Q: What is the target, and where does the antibody sit on it?

A: It is a bacterial DUF1905 domain-containing protein, possibly just one domain of it. The site spans strands, loops and helices, mixing aromatic side chains and prolines with charged residues. The structures and outcomes here all come from computational prediction, and none is a laboratory measurement.

Q: Here is the target sequence: MEWVFDGEIFEWRGPAPFFFVAMPESDSAELKDEARSLIYWGQIPVHVVIGDTAFRTALFPKNGRYLVPLKDAVRSAAGIGEGDLITVALRPAWPSDDAPG

And here is the starting antibody Fv: VH: EVQLVESGPALVKPTQTLTLTCSFSGFSLSTSSVHASWIRQPPGKALEWLALILDFEGKEYITYSSSLKTRLTISKDTSKSQVVLTMTNMDPVDTATYYCARIPGFNPFALAAFPLWGRGTLVTVSS VL: QPVLTQPPSASGTPGQRVTISCSGSSSNIGSNDVSWYQQVPGTAPKLLIYGSNYRPSGVPDRFSGSKSATSASLAISGLQSEDEADYYCAAWNDDSDNPIVFGGGTKLTVL

Here is the predicted structure of the unmutated complex.
């Protein structure tokens, strides 16, 4: 199952500058139920696509929504930054999807 | 198994500089990101956070308690798998048990969640 | 004064349910998750709850956490004599001057 949503990139300045796009609250609830067996320390591993850029990351729960972290390498590759409105496609990273390491 | 052990002097004179070392075993700081804090507790009193050191995207981020910022320095020595705290101008009110603690793994929204603590080291500052 | 406010003490009898509150502000509990620690005298703190309501492996399910608005609560059901300890809440504080804050602690007595 795949989720597609729009969101604006924002900075959260904790101990370091982190950049995120937030998954809608209803989509976040559906993903949590679907991927419950993958949750580790509140995080869900996902495959993400933004434009032509594909990457793997972990989602972080905050205030009823999952936040998609956008690391520096991803922002550079996709040509995106704070304040941009982007379309995100993501799906859980099930162990069966990955090649044996 | 990952373990943290604090070490340093048990007794310090007023005005001296305290140096505390947090040694990691079962885990290499040269190959893993550092997410570590120092916390202290004066006898019979509450926990007080002191400092945080965090590796993120190839950069090192350091944060100090504002009231102690001018007296604290936190650093890491990855070759020795150690995190070091120095505190200048010690005073009897700084008598406390000093703990190091860390988060295994990285979660930017759980930075106050420390599942792994050292046993602590008591530092007494003579009057 | 601690940024997070806890009652200085709480008590209960074996088998009862006890709650310990932690009051903060929009910059800490209102925006960030809460952790809870148990400290038996003479030992290091032990993480009981992270992410406001998650238990680490090895923590009994009779410990539970919640938050609403700028407050958090730790609940201990089926109280046992070994639960007698100090309990601390902790959170990230978006105010850069005090980024990690602990509550003042609650001494739980089991009668």
């Amino acid at each position: 199952m795949e989720w597609v949503f729009d969101g604006e990139i924002f900075e959260w300045r904790g101990p370091a500058p982190f950049f995120f796009v937030a998954m809608p609250e209803s989509d976040s609830a559906e993903l949590k139920d679907e991927a419950r067996s993958l949750i580790y320390w509140g995080q869900i591993p996902v495959h993400v696509v933004i434009g032509d850029t594909a990457f793997r990351t972990a989602l972080f729960p905050k205030n009823g929504r999952y936040l998609v972290p956008l690391k520096d390498a991803v922002r550079s590759a996709a040509g995106i930054g704070e304040g941009d409105l982007i379309t995100v496609a993501l799906r859980p990273a099930w162990p069966s999807d990955d090649a044996p390491g | 198994e990952v373990q943290l052990v604090e070490s340093g002097p048990a007794l310090v004179k007023p005005t001296q500089t305290l140096t505390l070392t947090c040694s990691f075993s079962g885990f290499s700081l040269s190959t893993s990101s550092v997410h570590a804090s120092w916390i202290r507790q004066p006898p019979g009193k509450a926990l007080e956070w002191l400092a945080l050191i965090l590796d993120f995207e190839g950069k090192e981020y350091i944060t100090y308690s504002s009231s102690l910022k001018t007296r604290l320095t936190i650093s890491k020595d990855t070759s020795k798998s150690q995190v070091v705290l120095t505190m200048t101008n010690m005073d009897p009110v700084d008598t406390a048990t000093y703990y190091c603690a860390r988060i295994p793994g990285f979660n930017p929204f759980a930075l106050a969640a420390f599942p792994l603590w050292g046993r602590g080291t008591l530092v007494t500052v003579s009057s | 004064q601690p940024v997070l406010t806890q009652p200085p003490s709480a008590s209960g009898t074996p088998g009862q349910r006890v709650t310990i509150s932690c009051s903060g502000s929009s910059s800490n509990i209102g925006s960030n998750d809460v952790s809870w620690y148990q400290q038996v005298p003479g030992t290091a703190p032990k993480l009981l709850i992270y992410g406001s309501n998650y238990r680490p492996s090895g923590v009994p399910d009779r410990f539970s956490g919640s938050k609403s608005a700028t407050s958090a609560s730790l609940a201990i059901s089926g109280l046992q004599s070994e639960d007698e300890a100090d309990y601390y809440c902790a959170a990230w504080n978006d105010d850069s001057d005090n980024p990690i804050v602990f509550g003042g602690g609650t001494k739980l007595t089991v009668l």

How are residues named?

A: Numbering runs sequentially along each chain, without an antibody numbering scheme. Antibody residues carry HC or LC, for heavy or light chain, and all others belong to the target. Each mutant is made from, and compared with, the best so far, called the working design.

Q: What happens with HC Phe106Pro, LC Asp33Val and LC Asn53Asp?

A: Predicted binding is stronger, so this becomes the working design. In CDR-L2, LC Asp53 forms a salt bridge with Lys32, where the asparagine had no steady contact. In CDR-L1, LC Val33 packs against Pro61, which the aspartate only grazed. HC Pro106, in CDR-H3, gives up the phenylalanine's contact with Phe18. Better charge and nonpolar matching plausibly help, though no single mutation can be credited.

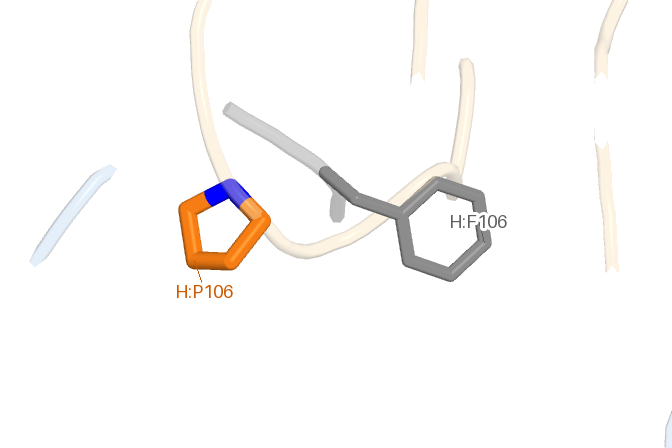
HC Phe106Pro, with the old binder laid onto the new pose, the old side chain gray and the new one orange; target residues, blue in close-ups, are too distant to be drawn here. In every panel, a dashed line is a polar contact in that particular model; a bond that most other predictions lack is treated as absent in the text.

Q: How about HC Phe56Met, HC Tyr61Phe and LC Asp94Arg?

A: This mutant ranks lower, and its pose shifts. In CDR-H2, HC Met56 keeps Phe18 but loses Ala16, while HC Phe61 preserves the tyrosine's contacts with Ala16 and Pro17. In CDR-L3, LC Arg94 reaches Trp12 and the Glu11 backbone but forfeits a salt bridge to Lys62. That charge reversal is a plausible cost.

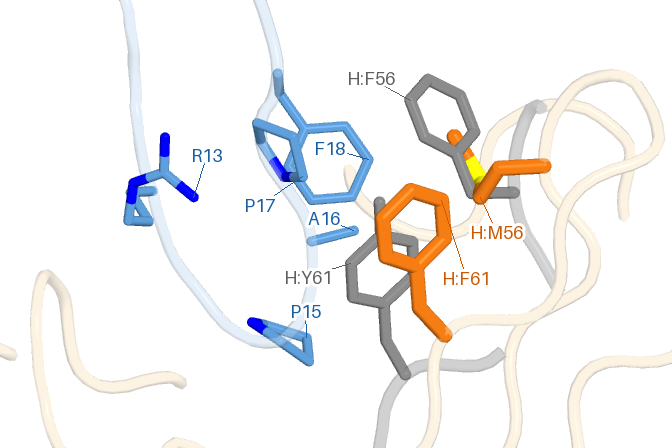
HC Tyr61Phe and HC Phe56Met beside target residues Ala16, Pro17 and Phe18.

Q: And LC Gly51Phe with LC Asp53His?

A: The pair is predicted to destabilize the complex greatly. LC Phe51 adds packing against Trp41, Gly42, Phe60 and Pro61, but LC His53 loses the Lys32 salt bridge. The missing charge may outweigh the packing, or a large ring may fit poorly where glycine stood.

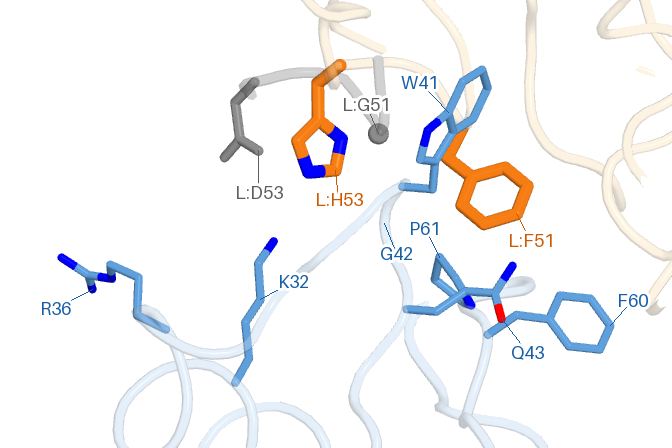
LC Gly51Phe and LC Asp53His with target residues including Lys32, Trp41, Phe60 and Pro61.

Q: What do HC Glu57Phe and HC Phe109Met do?

A: Predicted binding is much weaker. HC Phe57 still touches Lys71, but its ring cannot make the glutamate's hydrogen bond to the Asp72 backbone. HC Phe109 lay against Phe18, Phe20, Phe60 and Pro69; methionine trades Phe18 and Pro69 for Trp12. Either change could be responsible.

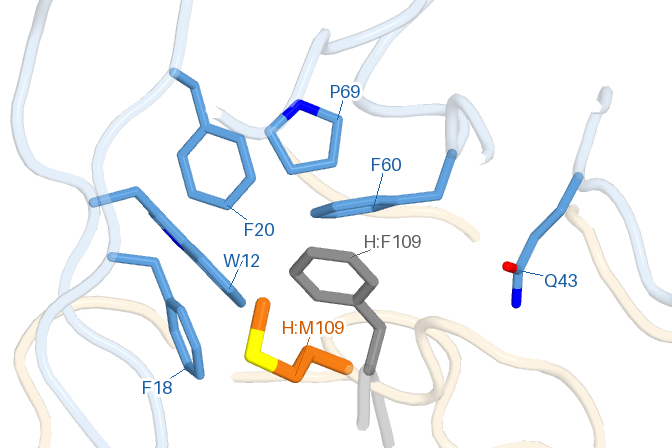
HC Phe109Met among target residues Trp12, Phe18, Phe20, Phe60 and Pro69.

Q: What about HC Tyr61Gln, HC Ala110Gly and LC Tyr50Glu?

A: They underperform in silico. HC Gln61 loses Pro17, and HC Gly110 has only a glancing contact, as the alanine did. The framework residue LC Glu50 gains hydrogen bonds to the Trp41 and Gly42 backbone, but these may not repay the cost of bringing a charge into the interface.

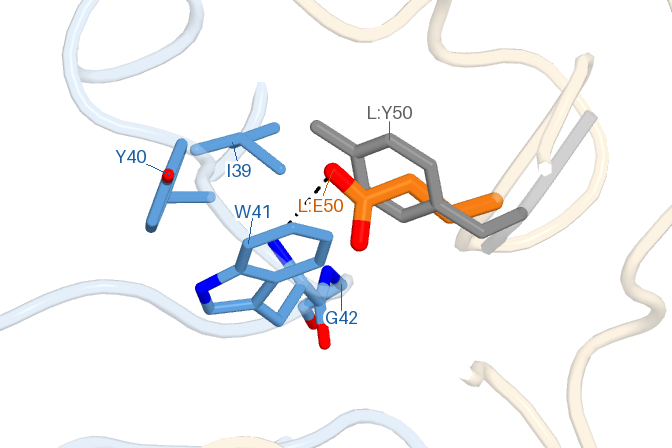
LC Tyr50Glu beside target residues Ile39, Tyr40, Trp41 and Gly42.

Q: How do LC Val33Tyr, LC Asp53Asn and LC Asn93Asp fare?

A: The mutant ranks lower. LC Tyr33 keeps the Pro61 packing and adds a hydrogen bond to its backbone, while LC position 93 has no steady contact either way. Neutral LC Asn53 drops the Lys32 salt bridge, the likeliest cost.

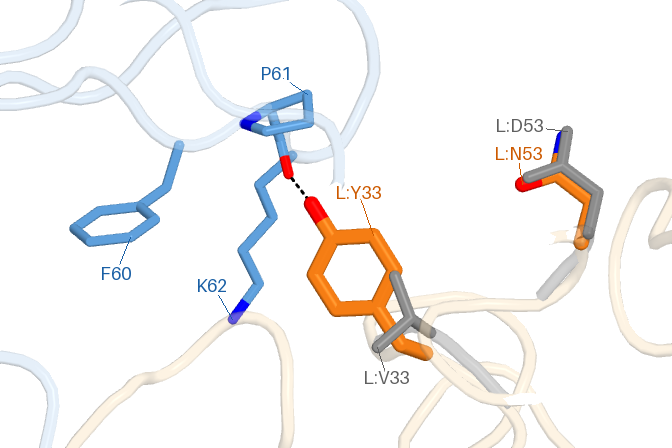
LC Val33Tyr and LC Asp53Asn near target residues Phe60, Pro61 and Lys62, with the old binder laid onto the new pose.

Q: And HC Glu57His, HC Tyr61Val and HC Pro115Phe?

A: This one ranks far lower, with no reliable placement on the target. The original residues engaged Lys71 and Asp72, Ala16 and Pro17, and Trp41, respectively. Disturbing separate patches together may be too much, but the new contacts cannot be read.

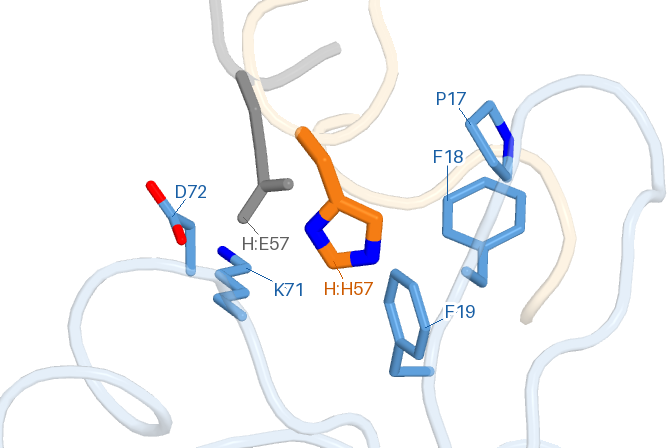
HC Glu57His near target residues Lys71 and Asp72, with the mutant laid onto the earlier design's pose.

Q: What comes of HC Ala110Ser with LC Tyr50Met?

A: The pair is predicted to stabilize the complex, and both mutations join the working design. HC Ser110 brushes Phe60, where the alanine brushed Pro15. LC Met50 keeps Trp41 but releases Gly42, and LC Tyr54 now packs against both. Flexible methionine may let this loop settle better, though serine's share is unknown.

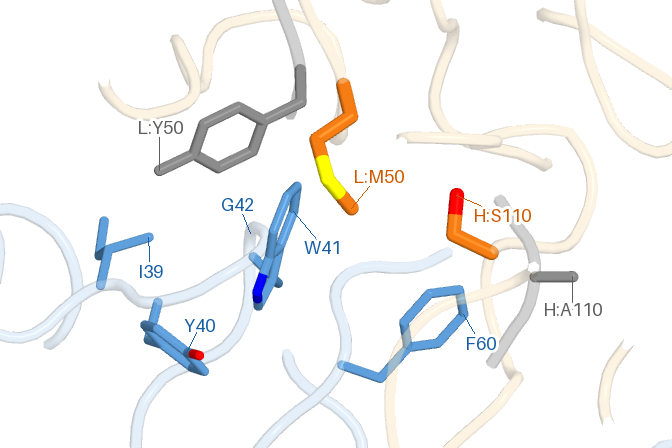
LC Tyr50Met and HC Ala110Ser with target residues including Trp41, Gly42 and Phe60.

Q: What does LC Ser96Leu do?

A: Predicted binding is weaker. The leucine reaches Gly14, where serine had no steady contact, but CDR-H3 rearranges: HC Phe109 leaves Phe18, Phe20 and Pro69, while HC Pro108 meets Trp12 and Phe20. Extra bulk in CDR-L3 seems to disturb the neighboring loop.

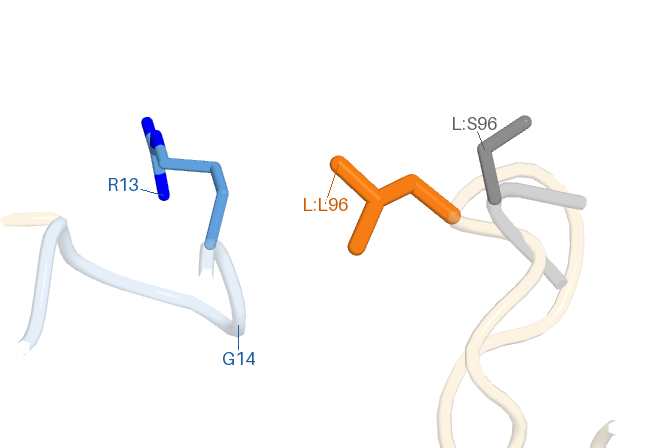
LC Ser96Leu beside target residues Arg13 and Gly14.

Q: How about HC Leu54Arg, HC Phe109Met and LC Tyr54Leu?

A: They underperform badly in silico. HC Arg54 still touches Pro15 but puts a charge at a nonpolar contact. HC Met109 again lacks Phe18 and Pro69. The tyrosine at LC position 54 covered Ile39 through Gly42, whereas leucine reaches only Ile39. Any of these could contribute.

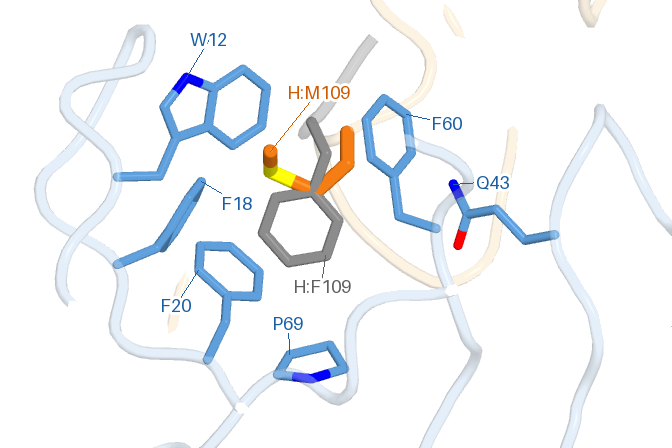
HC Phe109Met with target residues including Trp12, Phe20 and Phe60.

Q: And HC Leu111Tyr, LC Ser31Ala and LC Met50Tyr?

A: Predicted binding is far weaker. HC Tyr111 meets Phe60 instead of Pro15. LC Ala31 keeps the backbone hydrogen bond with Asn63 but loses the one that needed serine's hydroxyl. LC Tyr50 regains Gly42 while LC Tyr54 loses Trp41, hinting that these tyrosines compete for space.

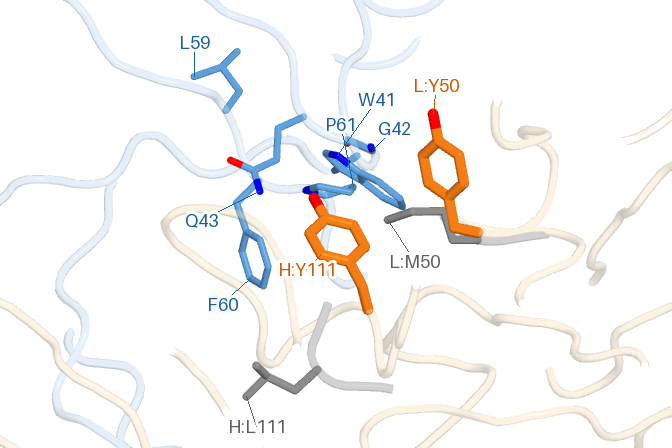
HC Leu111Tyr and LC Met50Tyr near target residues Trp41, Gly42 and Phe60, with the old binder laid onto the new pose.

Q: What happens with HC Tyr61Arg and LC Tyr54Gln?

A: The complex is predicted to be greatly destabilized. HC Arg61 loses Pro17, and nearby HC Phe56 and HC Glu57 let go of Ala16 and Asp72. LC Gln54 only skims the loop that the tyrosine covered. Both patches loosen, so the cause is ambiguous.

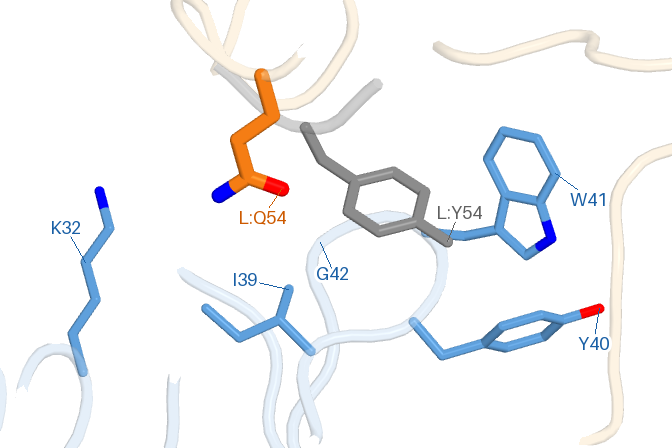
LC Tyr54Gln beside target residues Lys32, Ile39, Tyr40, Trp41 and Gly42.

Q: What about HC Phe109Asp?

A: It ranks far lower. The aspartate leaves Phe18, Phe20 and Pro69, hydrogen bonds to Gln43 and lies against Phe60 and Pro61. LC Asn32 also loses its hydrogen bond to Lys62. Shielding a carboxylate from water beside nonpolar rings is probably costly.

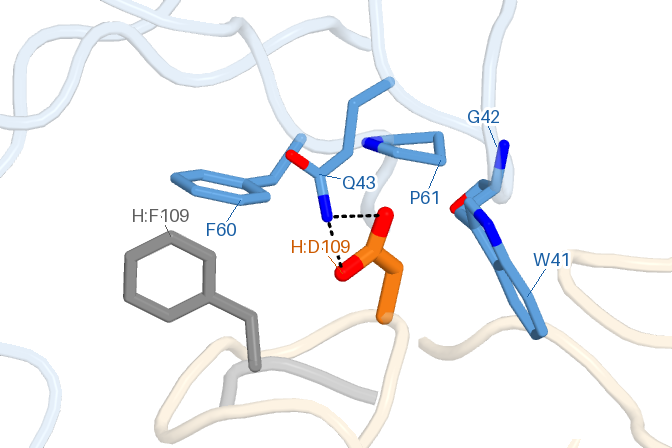
HC Phe109Asp near target residues Gln43, Phe60 and Pro61, with the old binder laid onto the new pose.

Q: And HC Phe109Pro?

A: It outperforms the working design in silico and replaces it. The proline itself only grazes Gln43 and Phe60, but HC Pro108 occupies the patch the phenylalanine held, and HC Pro106 gains Tyr40, Gln43 and Ala58. LC Tyr54 releases Trp41 and Gly42. Proline restricts the backbone without adding charge, so it may favor a better-fitting loop shape.

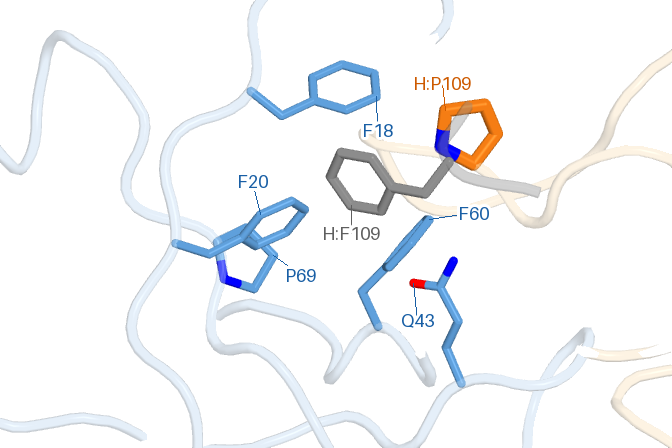
HC Phe109Pro with target residues Phe18, Phe20, Gln43, Phe60 and Pro69.

Q: How do HC Ser110Ala, LC Pro56Ile and LC Asp94Trp fare?

A: Predicted binding is much weaker, and the pose moves. Each new side chain packs: HC Ala110 against Trp12 and Phe60, LC Ile56 against Trp41, and LC Trp94 against Trp12, Gly14 and Pro15. However, the serine's hydrogen bond to the Trp41 backbone and the aspartate's salt bridge to Lys62 disappear. Those polar links may be what holds the pose.

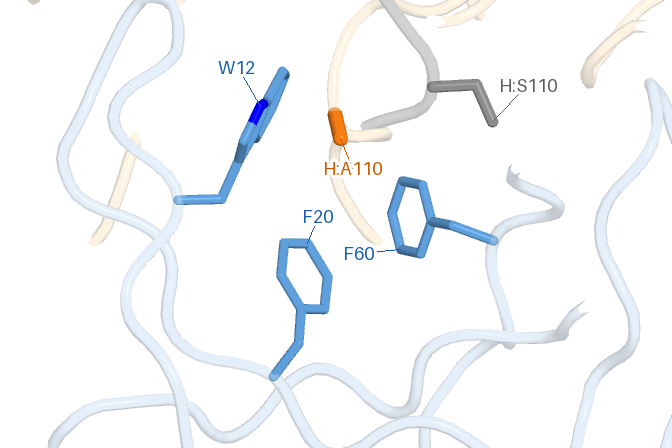
HC Ser110Ala near target residues Trp12, Phe20 and Phe60, with the old binder laid onto the new pose.

Q: What does LC Tyr54Gln do alone?

A: Predicted binding is essentially unchanged, so tyrosine stays. Glutamine keeps the packing against Ile39 but loses the hydrogen bond to its backbone. The ring had already left Trp41 and Gly42 in this working design, so there was probably little to lose.

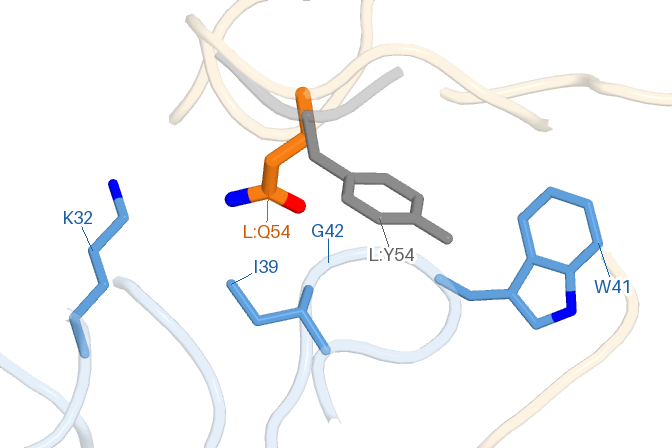
LC Tyr54Gln with target residues Lys32, Ile39, Trp41 and Gly42.

Q: And HC Tyr61Ile?

A: It is predicted to destabilize the complex severely. Isoleucine keeps Ala16 but misses Pro17. The losses spread, as HC Phe56 and HC Asn107 release Lys71 and HC Pro106 releases Tyr40. A flat ring against Pro17 seems to position the heavy chain in a way a branched side chain cannot.

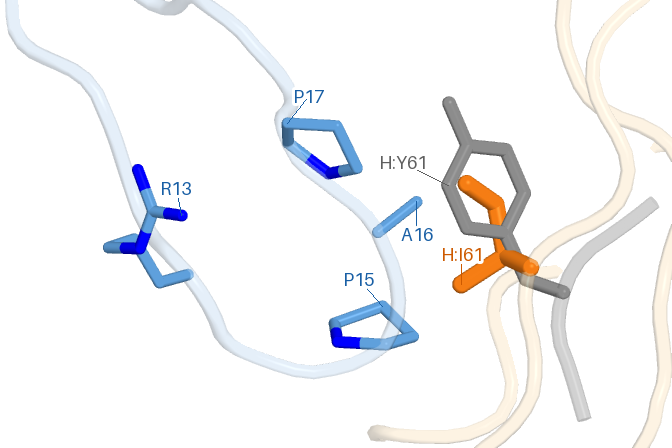
HC Tyr61Ile beside target residues Arg13, Pro15, Ala16 and Pro17.

Q: What about HC Tyr61Met, HC Asn107Leu and HC Leu111Gly?

A: The mutant ranks far lower, and its pose is too uncertain to interpret. It removes the ring against Pro17, replaces the asparagine whose backbone bonded to Lys71, and deletes leucine's packing against Trp12, Pro15 and Phe60. Their separate costs are unknown.

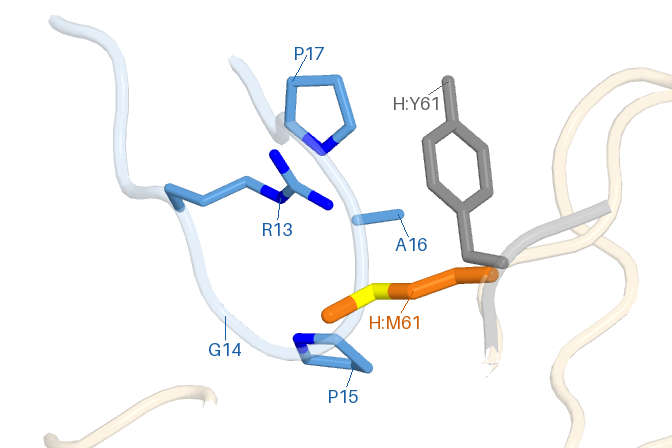
HC Tyr61Met near target residues Ala16 and Pro17, with the mutant laid onto the earlier design's pose.

Q: Which design comes out best overall?

A: The one carrying HC Phe106Pro, HC Phe109Pro, HC Ala110Ser, LC Asp33Val, LC Tyr50Met and LC Asn53Asp. It ranks far above the start, with a confidently predicted interface.

Its sequence is: VH: EVQLVESGPALVKPTQTLTLTCSFSGFSLSTSSVHASWIRQPPGKALEWLALILDFEGKEYITYSSSLKTRLTISKDTSKSQVVLTMTNMDPVDTATYYCARIPGPNPPSLAAFPLWGRGTLVTVSS VL: QPVLTQPPSASGTPGQRVTISCSGSSSNIGSNVVSWYQQVPGTAPKLLIMGSDYRPSGVPDRFSGSKSATSASLAISGLQSEDEADYYCAAWNDDSDNPIVFGGGTKLTVL

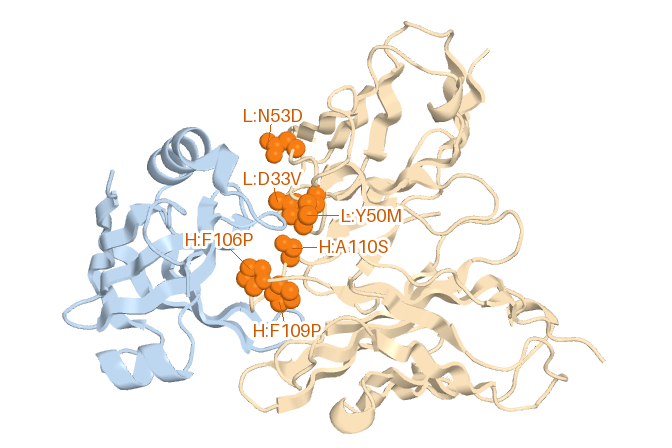
The whole final complex, with the target pale blue, the binder pale orange and side chains that differ from the start as orange spheres.

Q: What does this target want from a binder?

A: The predictions favor a proline-rich CDR-H3 against the aromatic center. HC Pro108 covers Phe18, Phe20, Phe60 and Pro69, with HC Pro109 apparently shaping the loop, HC Pro106 meeting Tyr40 and HC Leu111 reaching Trp12. They also favor rings on the target's Gly14 to Phe18 stretch, from HC Tyr61, HC Phe56 and LC Trp92, and moderate nonpolar side chains at LC Val33 and LC Met50, against Pro61 and Trp41.

Around that core, they favor acidic LC Asp53 and LC Asp94 facing Lys32 and Lys62, with hydrogen bonds from HC Glu57, HC Ser110 and LC Ser31. The evidence for these comes from combined mutations, so it is less certain. LC position 54 tolerates glutamine in the final design.

The predictions argue against a negative charge at HC position 109, a nonaromatic residue at HC position 61, extra bulk at LC position 96, and giving up a salt bridge for more packing.